User: The target is single-stranded DNA-binding protein from Pseudomonadota, possibly just one domain: MALTSLIQVLKVNEKRSGSKDGRAWEMQDAECVLLNDDGEMEQVGVLQLPKALMGDAAPVPGIYMGAFALQAGMRDRRINAILTALTPYTRGKAGPAAGASAAPKV

The starting nanobody is: QVQLQESGGGLVQAGGSLRLSCAASAAGERIEVMGWYRQAPGKERAAAAAAFSSGVTVAADSVKGRFTISRDNAKNTVYLQMNSLKPEDTAVYYCAALAYDGGYTEYWGQGTQVTVSS

Predicted complex (target, then binder):
Amino acid sequence: MALTSLIQVLKVNEKRSGSKDGRAWEMQDAECVLLNDDGEMEQVGVLQLPKALMGDAAPVPGIYMGAFALQAGMRDRRINAILTALTPYTRGKAGPAAGASAAPKV
Amino acid sequence: QVQLQESGGGLVQAGGSLRLSCAASAAGERIEVMGWYRQAPGKERAAAAAAFSSGVTVAADSVKGRFTISRDNAKNTVYLQMNSLKPEDTAVYYCAALAYDGGYTEYWGQGTQVTVSS
Repeated sequence: MALTSLIQVLKVNEKRSGSKDGRAWEMQDAECVLLNDDGEMEQVGVLQLPKALMGDAAPVPGIYMGAFALQAGMRDRRINAILTALTPYTRGKAGPAAGASAAPKV
Repeated sequence: QVQLQESGGGLVQAGGSLRLSCAASAAGERIEVMGWYRQAPGKERAAAAAAFSSGVTVAADSVKGRFTISRDNAKNTVYLQMNSLKPEDTAVYYCAALAYDGGYTEYWGQGTQVTVSS
């Protein structure tokens, strides 16, 4: 299974882009809360959106199950968690952490 | 590099108020998030409230309506007004900042004790 965490997206910031030394760059972040198994706020941070989730594909504010992959940085060789997917999380149901193992998965 | 200077903790009776302050000194870094985490005895550290540079704020359900976070972006300073304090608010409160300078780095203050007596 992929690494997953409950994430509340509070605000998706405007996508920024530019060119430096002839190289195009783009960047878009979301202001987020990491939720614990009980749905309570545990950590707060800014989540860099992967290219596939930028622009028109960016999430609206809401609660998601975030999927992450581990990736070593090419320059500094630090292992980072990189967001790979956001799946909307159904609000108002009994605890998803308690029910997460009940979902049939590939 | 970012350094955080906390102040304002102490001992207070239940129902009382305290105001925490945390000033960040940064040399060119953008400080995207500032906030307060707390760690009660025997528990894991968890976010209590935070303010983003955008003006968005968030607070844990356990403190909503009692704690108010505010942020002065010009001073890189965050304030936590803590009202109607309860003994369960007793914890070490840590200021934390998330700074960007080509990558994100998390910085922590030394912690300040808040003790609420019944």

How does it sit?

Reply: It lies against the target's strands. Numbering sequentially along each chain, its CDR2 residues Phe52, Ser54, Val56 and Val58 cover target Leu10, Lys11, Glu31, Val33 and Met41. Framework Tyr37 and Ala47 hydrogen-bond to the backbone of target Val44 and Glu42, while CDR3 reaches target Asp29 and Val46.

The structures are modelled, and every effect comes from comparing predicted interfaces, not from measurement. Each step builds on the best design so far, the parent.

User: Should p.Phe52Tyr be avoided?

Reply: In this parent, yes: predicted binding drops sharply. Phe52 rests against target Leu10 and Glu31. Tyrosine adds only a hydroxyl, yet no reliable pose emerges, so contacts cannot explain the loss. The parent stays.

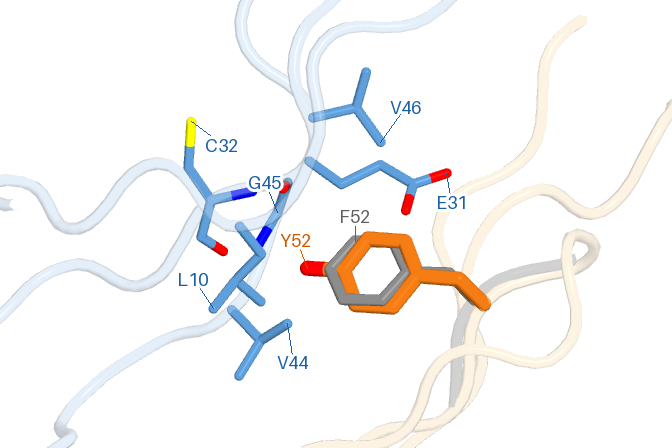
p.Phe52Tyr overlaid on the parent's pose near target Leu10 and Glu31, with the old side chain gray, the new orange and the target blue. Throughout, dashed lines are the polar contacts of just the one model drawn; the description keeps to bonds found in a majority of the models.

User: Would p.Arg30Glu/p.Glu32Lys disrupt binding?

Reply: No, it enhances predicted binding. In CDR1, Arg30 faces the similarly charged target Arg16, whereas Glu30 forms a salt bridge with it. Glu32 only grazes target Val46; Lys32 packs there and pairs with target Asp29, although it also nears Arg16. Better charge matching probably helps, but neither swap can be credited alone. Both carry forward.

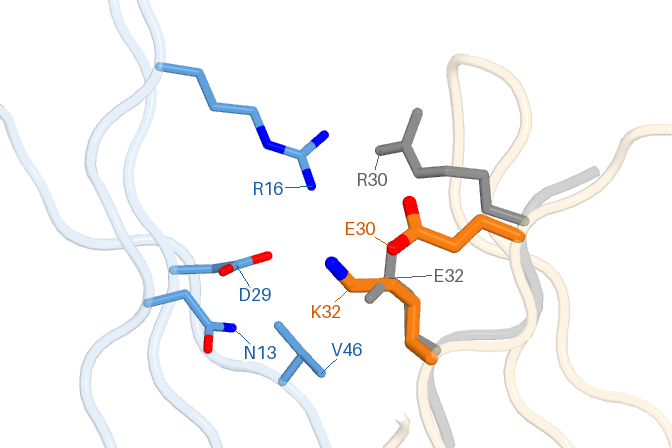
p.Arg30Glu/p.Glu32Lys with target Arg16, Asp29 and Val46.

User: Tell me whether p.Phe52Leu/p.Val56Glu gains or loses affinity.

Reply: It loses much of its predicted affinity, with no dependable pose. Both original residues touch target Leu10, so removing a ring and adding a charge may spoil that greasy patch. Neither swap is kept.

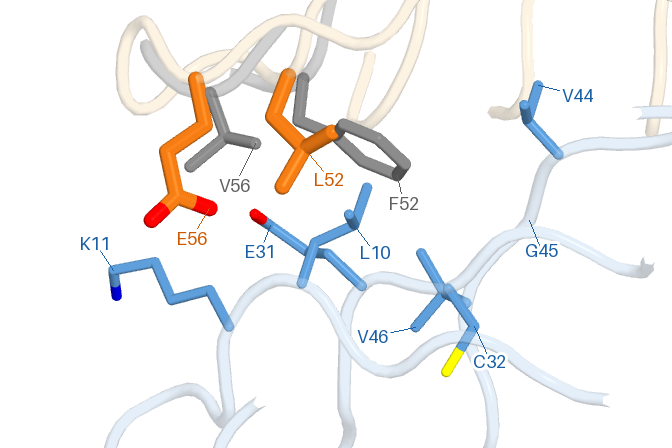
p.Phe52Leu/p.Val56Glu overlaid on the parent's pose near target Leu10, Lys11 and Glu31.

User: Is binding lower or higher after p.Ser54Asp?

Reply: Lower, as modelled. Ser54 touches target Lys11 and hydrogen-bonds to target Glu31. Aspartate pairs with Lys11 but puts a negative charge beside Glu31, and the binder's Glu30 loses its salt bridge. Those costs apparently outweigh the new pairing, so serine stays.

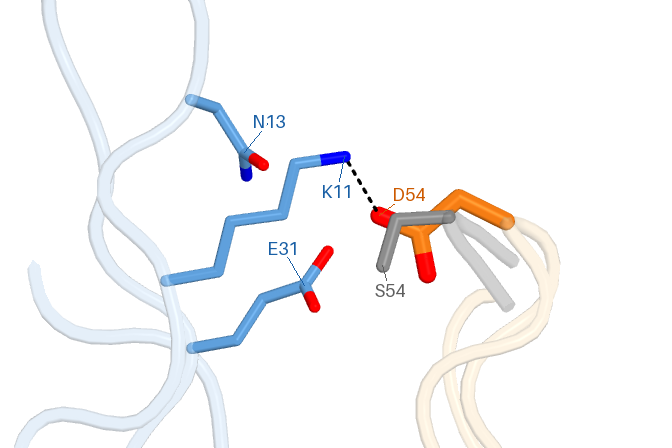
p.Ser54Asp with target Lys11 and Glu31.

User: Does p.Glu30Lys/p.Phe52Tyr make the binder stickier?

Reply: No, it is predicted to be far less sticky, and its placement is uncertain. Lys30 would restore a positive charge near target Arg16, but Tyr52 has already fared badly alone, so lysine's share is unclear. Both are dropped.

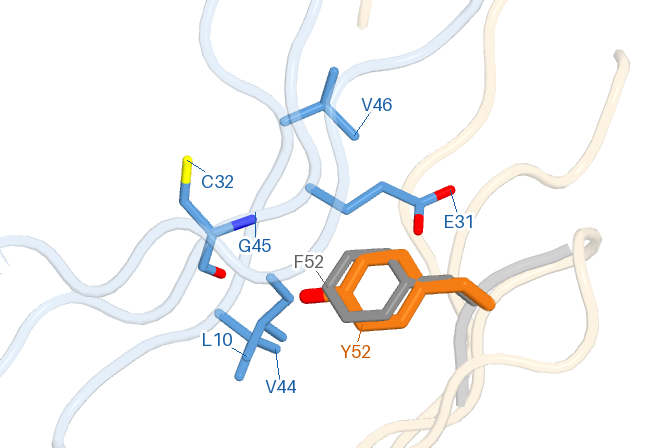
The p.Phe52Tyr swap overlaid on the parent's pose near target Leu10 and Glu31.

User: Is p.Phe52Val/p.Ser54Gly a neutral change?

Reply: No, it is computed to be detrimental. Val52 still meets target Leu10 and Glu31 and adds Lys11, but glycine has no hydroxyl to offer Glu31. The binder shifts, its Val33 gaining a backbone hydrogen bond to Glu31 while its Lys32 loses the bridge to target Asp29. The smaller side chains may hold the loop less well. The parent remains.

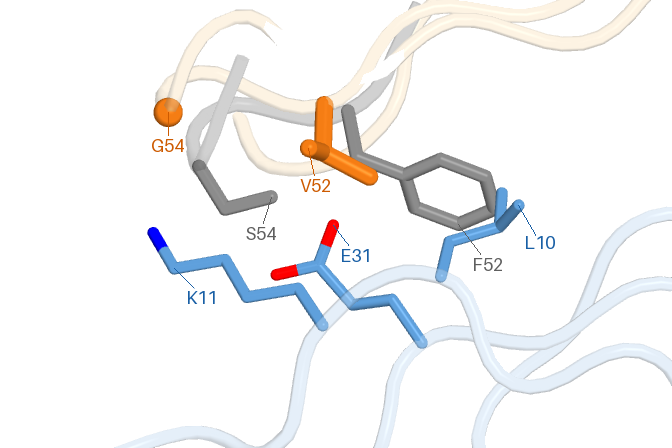
p.Phe52Val/p.Ser54Gly near target Leu10, Lys11 and Glu31, with the parent overlaid on the new pose.

User: Should p.Val33Leu/p.Phe52Thr be avoided?

Reply: Yes, predicted binding falls steeply. The binder's Val33 just brushes target Val44, while Leu33 packs against target Glu31, Val44 and Gly45. Thr52 keeps the ring's partners and adds target Lys11. However, the binder's Lys32 salt bridge and Ser54 side-chain hydrogen bond vanish, and extra packing seems a poor substitute. The pair is discarded.

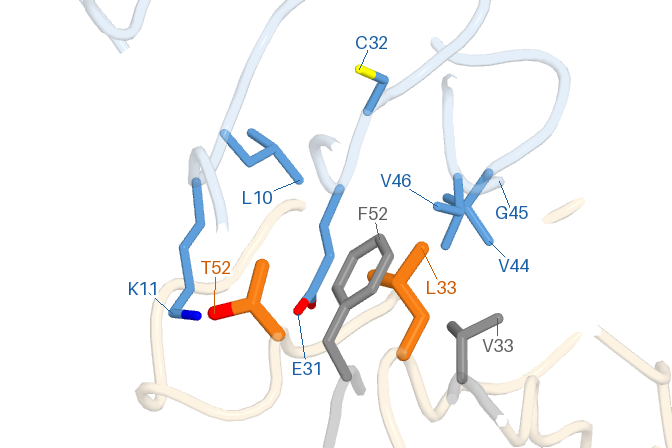
p.Val33Leu/p.Phe52Thr with target Leu10, Glu31, Val44 and Gly45.

User: Would p.Lys32Tyr/p.Tyr104Lys disrupt binding?

Reply: No, modelled binding looks undisturbed. The salt bridge to target Asp29 passes from Lys32 in CDR1 to Lys104 in CDR3. Tyr32 keeps contact with target Val46, though Tyr104's hydrogen bond and packing go. This suggests either loop can supply the charge. With no gain, the parent stands.

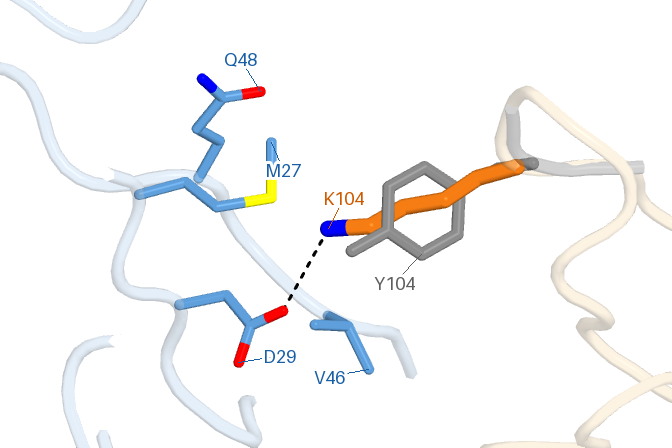
The p.Tyr104Lys swap with target Asp29, Val46 and Gln48.

User: Does p.Ser54Arg gain or lose affinity?

Reply: It loses predicted affinity heavily. Serine's hydrogen bond to target Glu31 disappears, and arginine brings a positive charge close to target Lys11. Flanked by opposite charges, this position seems to suit a small, neutral hydroxyl. Serine stays.

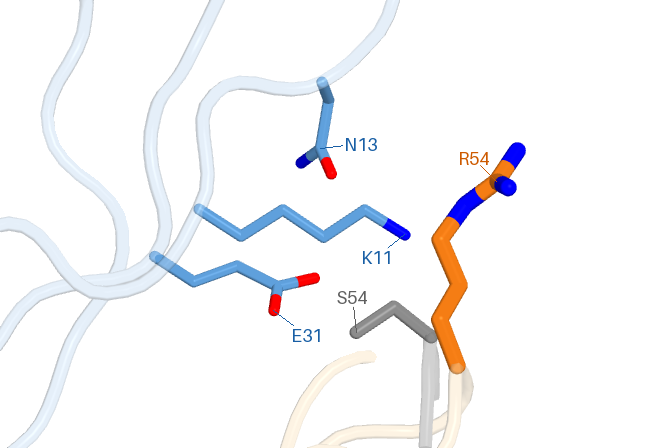
p.Ser54Arg with target Lys11 and Glu31.

User: Is binding lower or higher after p.Ser54Asn/p.Val58Leu?

Reply: Much lower in the prediction, with no trustworthy pose. Val58 nestles among target Leu10, Val33 and Met41. Leucine might crowd them, or asparagine might upset the contact with target Glu31; the pair cannot tell us which. Neither carries forward.

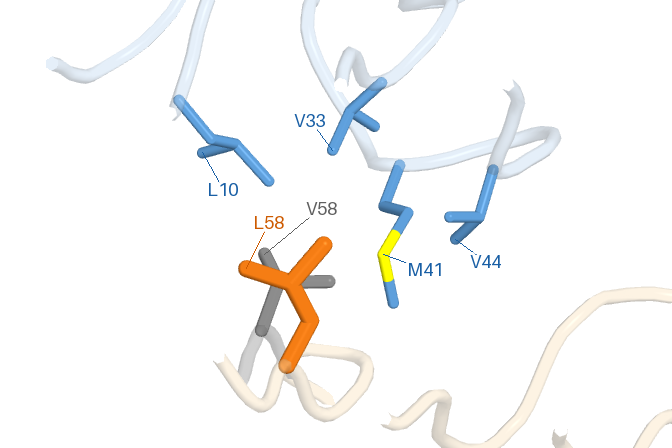
The p.Val58Leu swap with target Leu10, Val33 and Met41.

User: Does p.Ser54Asn alone make it stickier?

Reply: No, far less sticky by prediction, again without a settled pose. Asparagine is enough to cause the loss, leaving Leu58's effect unknown. Being neutral and polar seems insufficient beside target Glu31; serine's size or geometry may matter too. The parent holds.

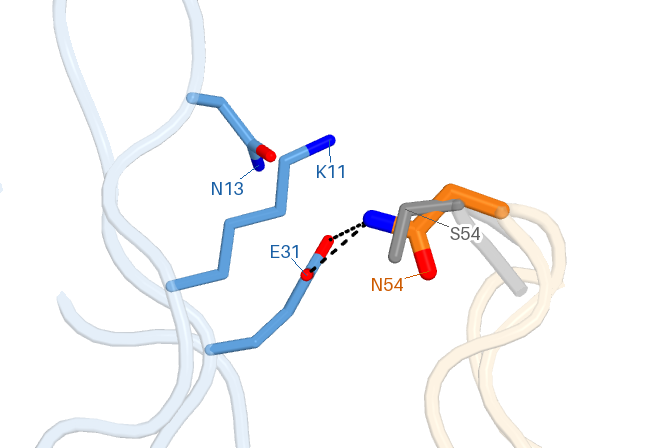
p.Ser54Asn with target Lys11 and Glu31.

User: Is p.Tyr104Phe neutral?

Reply: Yes, it is predicted to be about neutral. The hydrogen bond to target Asp29 goes, but the ring still lies against target Val46 and Gln48. The hydroxyl looks dispensable, perhaps because the binder's Lys32 already engages Asp29. Tyrosine is retained.

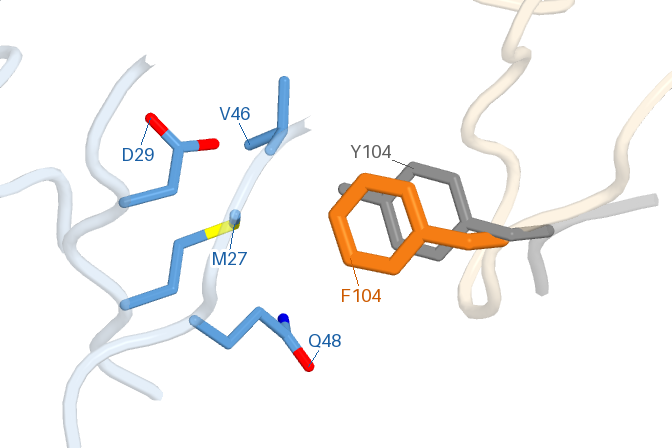
p.Tyr104Phe with target Asp29, Val46 and Gln48.

User: Should p.Ala50Pro be avoided?

Reply: Yes, expected binding plunges and no convincing pose remains. Ala50, at the base of CDR2, touches target Val44. Proline restricts the backbone and lacks an amide hydrogen, which may distort the strand leading into the loop. Alanine stays.

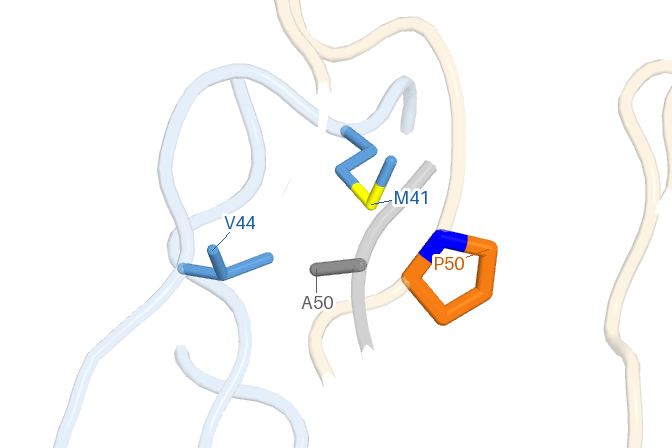
p.Ala50Pro overlaid on the parent's pose near target Met41 and Val44.

User: Would p.Leu98Asp disrupt binding?

Reply: No, predicted binding improves. Leu98 in CDR3 packs against target Val46, while aspartate only skims target Val44 and Gly45. The binder's Phe52 now reaches Val46, so the shorter side chain may let the surfaces settle together, although the contacts do not fully explain the gain. Asp98 joins the parent.

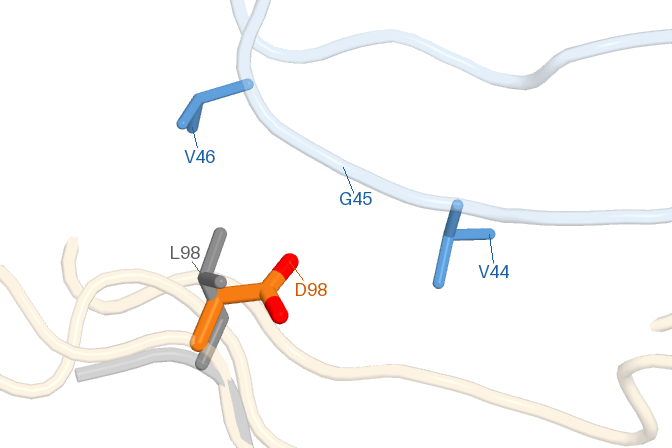
p.Leu98Asp with target Val44, Gly45 and Val46.

User: Tell me whether p.Tyr100Asn gains or loses affinity.

Reply: Neither; computed affinity is essentially unchanged. Tyr100 in CDR3 leans on target Met27, whereas asparagine finds no lasting partner, and the binder's Tyr104 leaves target Val46. That packing appears to contribute little. The swap is not kept.

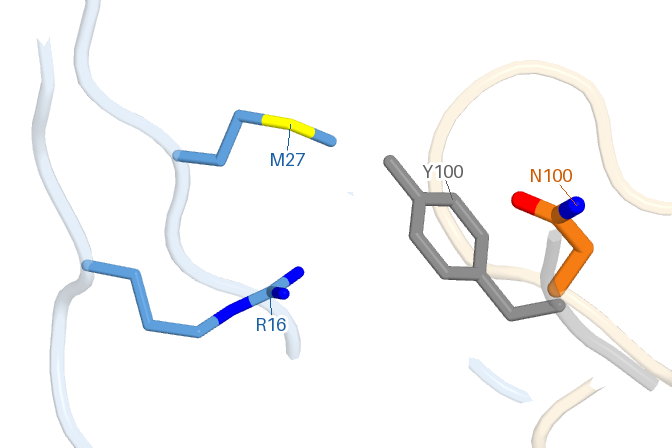
p.Tyr100Asn with target Arg16 and Met27.

User: Is binding lower or higher after p.Ser54Arg/p.Val58Met?

Reply: Far lower, as predicted, with no clear pose. Arg54 has already done badly beside target Lys11. Methionine, replacing a compact valine among target Leu10, Val33, Met41 and Val44, does not rescue it, and its own effect is unresolved. Both are set aside.

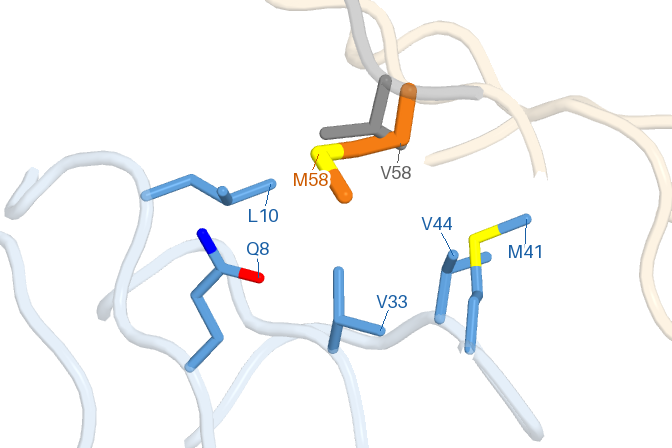
The p.Val58Met swap with target Leu10, Val33, Met41 and Val44.

User: Does p.Phe52Tyr/p.Ser53Arg make the binder stickier?

Reply: Yes, it is predicted to be stickier. Tyr52 keeps target Leu10 and Glu31, and trades packing on target Val44, Gly45 and Val46 for a hydrogen bond to the backbone of target Cys32. Ser53 has no stable contact, and Arg53 only grazes Glu31, but the binder's Ser54 adds a backbone hydrogen bond to that glutamate. Tyrosine fared badly in earlier parents, so it may depend on Arg53, Asp98 or both. Both swaps are kept.

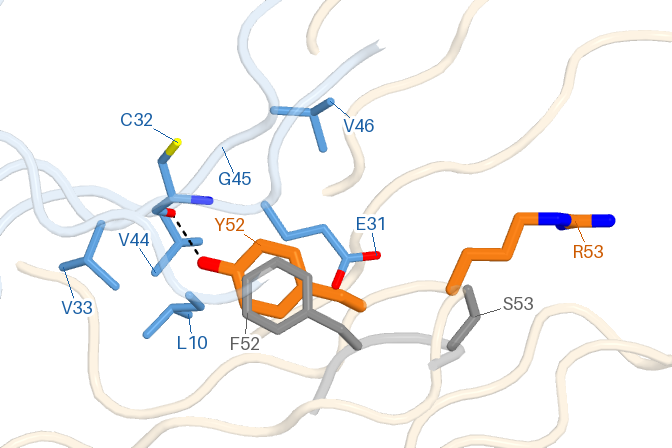
p.Phe52Tyr/p.Ser53Arg with target Leu10, Glu31 and Cys32.

User: Which design comes out best?

Reply: The one carrying p.Arg30Glu/p.Glu32Lys/p.Phe52Tyr/p.Ser53Arg/p.Leu98Asp. Its interface is confidently modelled, and its predicted binding is far better than the start's.

Its sequence is: QVQLQESGGGLVQAGGSLRLSCAASAAGEEIKVMGWYRQAPGKERAAAAAAYRSGVTVAADSVKGRFTISRDNAKNTVYLQMNSLKPEDTAVYYCAADAYDGGYTEYWGQGTQVTVSS

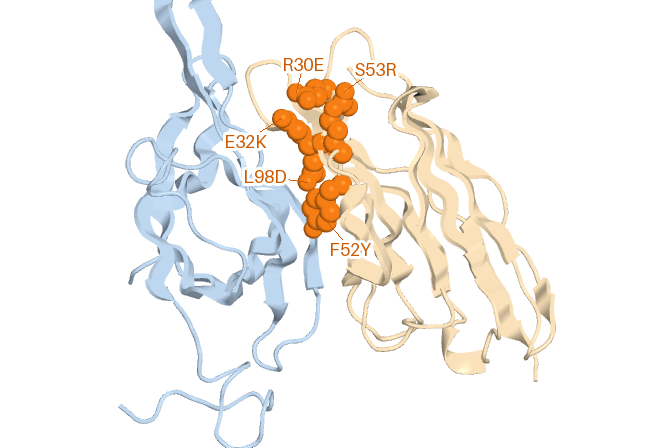
The final complex, target pale blue and binder pale orange, with side chains that differ from the start as orange spheres.

User: What does this target want from a binder?

Reply: The predictions favor matched charges: binder Glu30 opposite target Arg16, and a lysine, at 32 or 104, opposite target Asp29. In CDR2 they favor an aromatic ring at 52 over target Leu10 and Glu31, with serine at 54 bonding to Glu31. Tyrosine at 52 is favored only in the design that also has Arg53 and Asp98.

The best design keeps compact, nonpolar Ala50, Val56 and Val58 against the patch around target Leu10, Val33, Met41 and Val44, along with the backbone hydrogen bonds from binder Tyr37 and Ala47. In CDR3, aspartate is preferred to leucine at 98, while Tyr100's ring and Tyr104's hydroxyl seem optional.

The predictions argue against proline at 50 and against aspartate, asparagine or arginine at 54. Smaller residues at 52 also fare poorly, though they appear only alongside other swaps.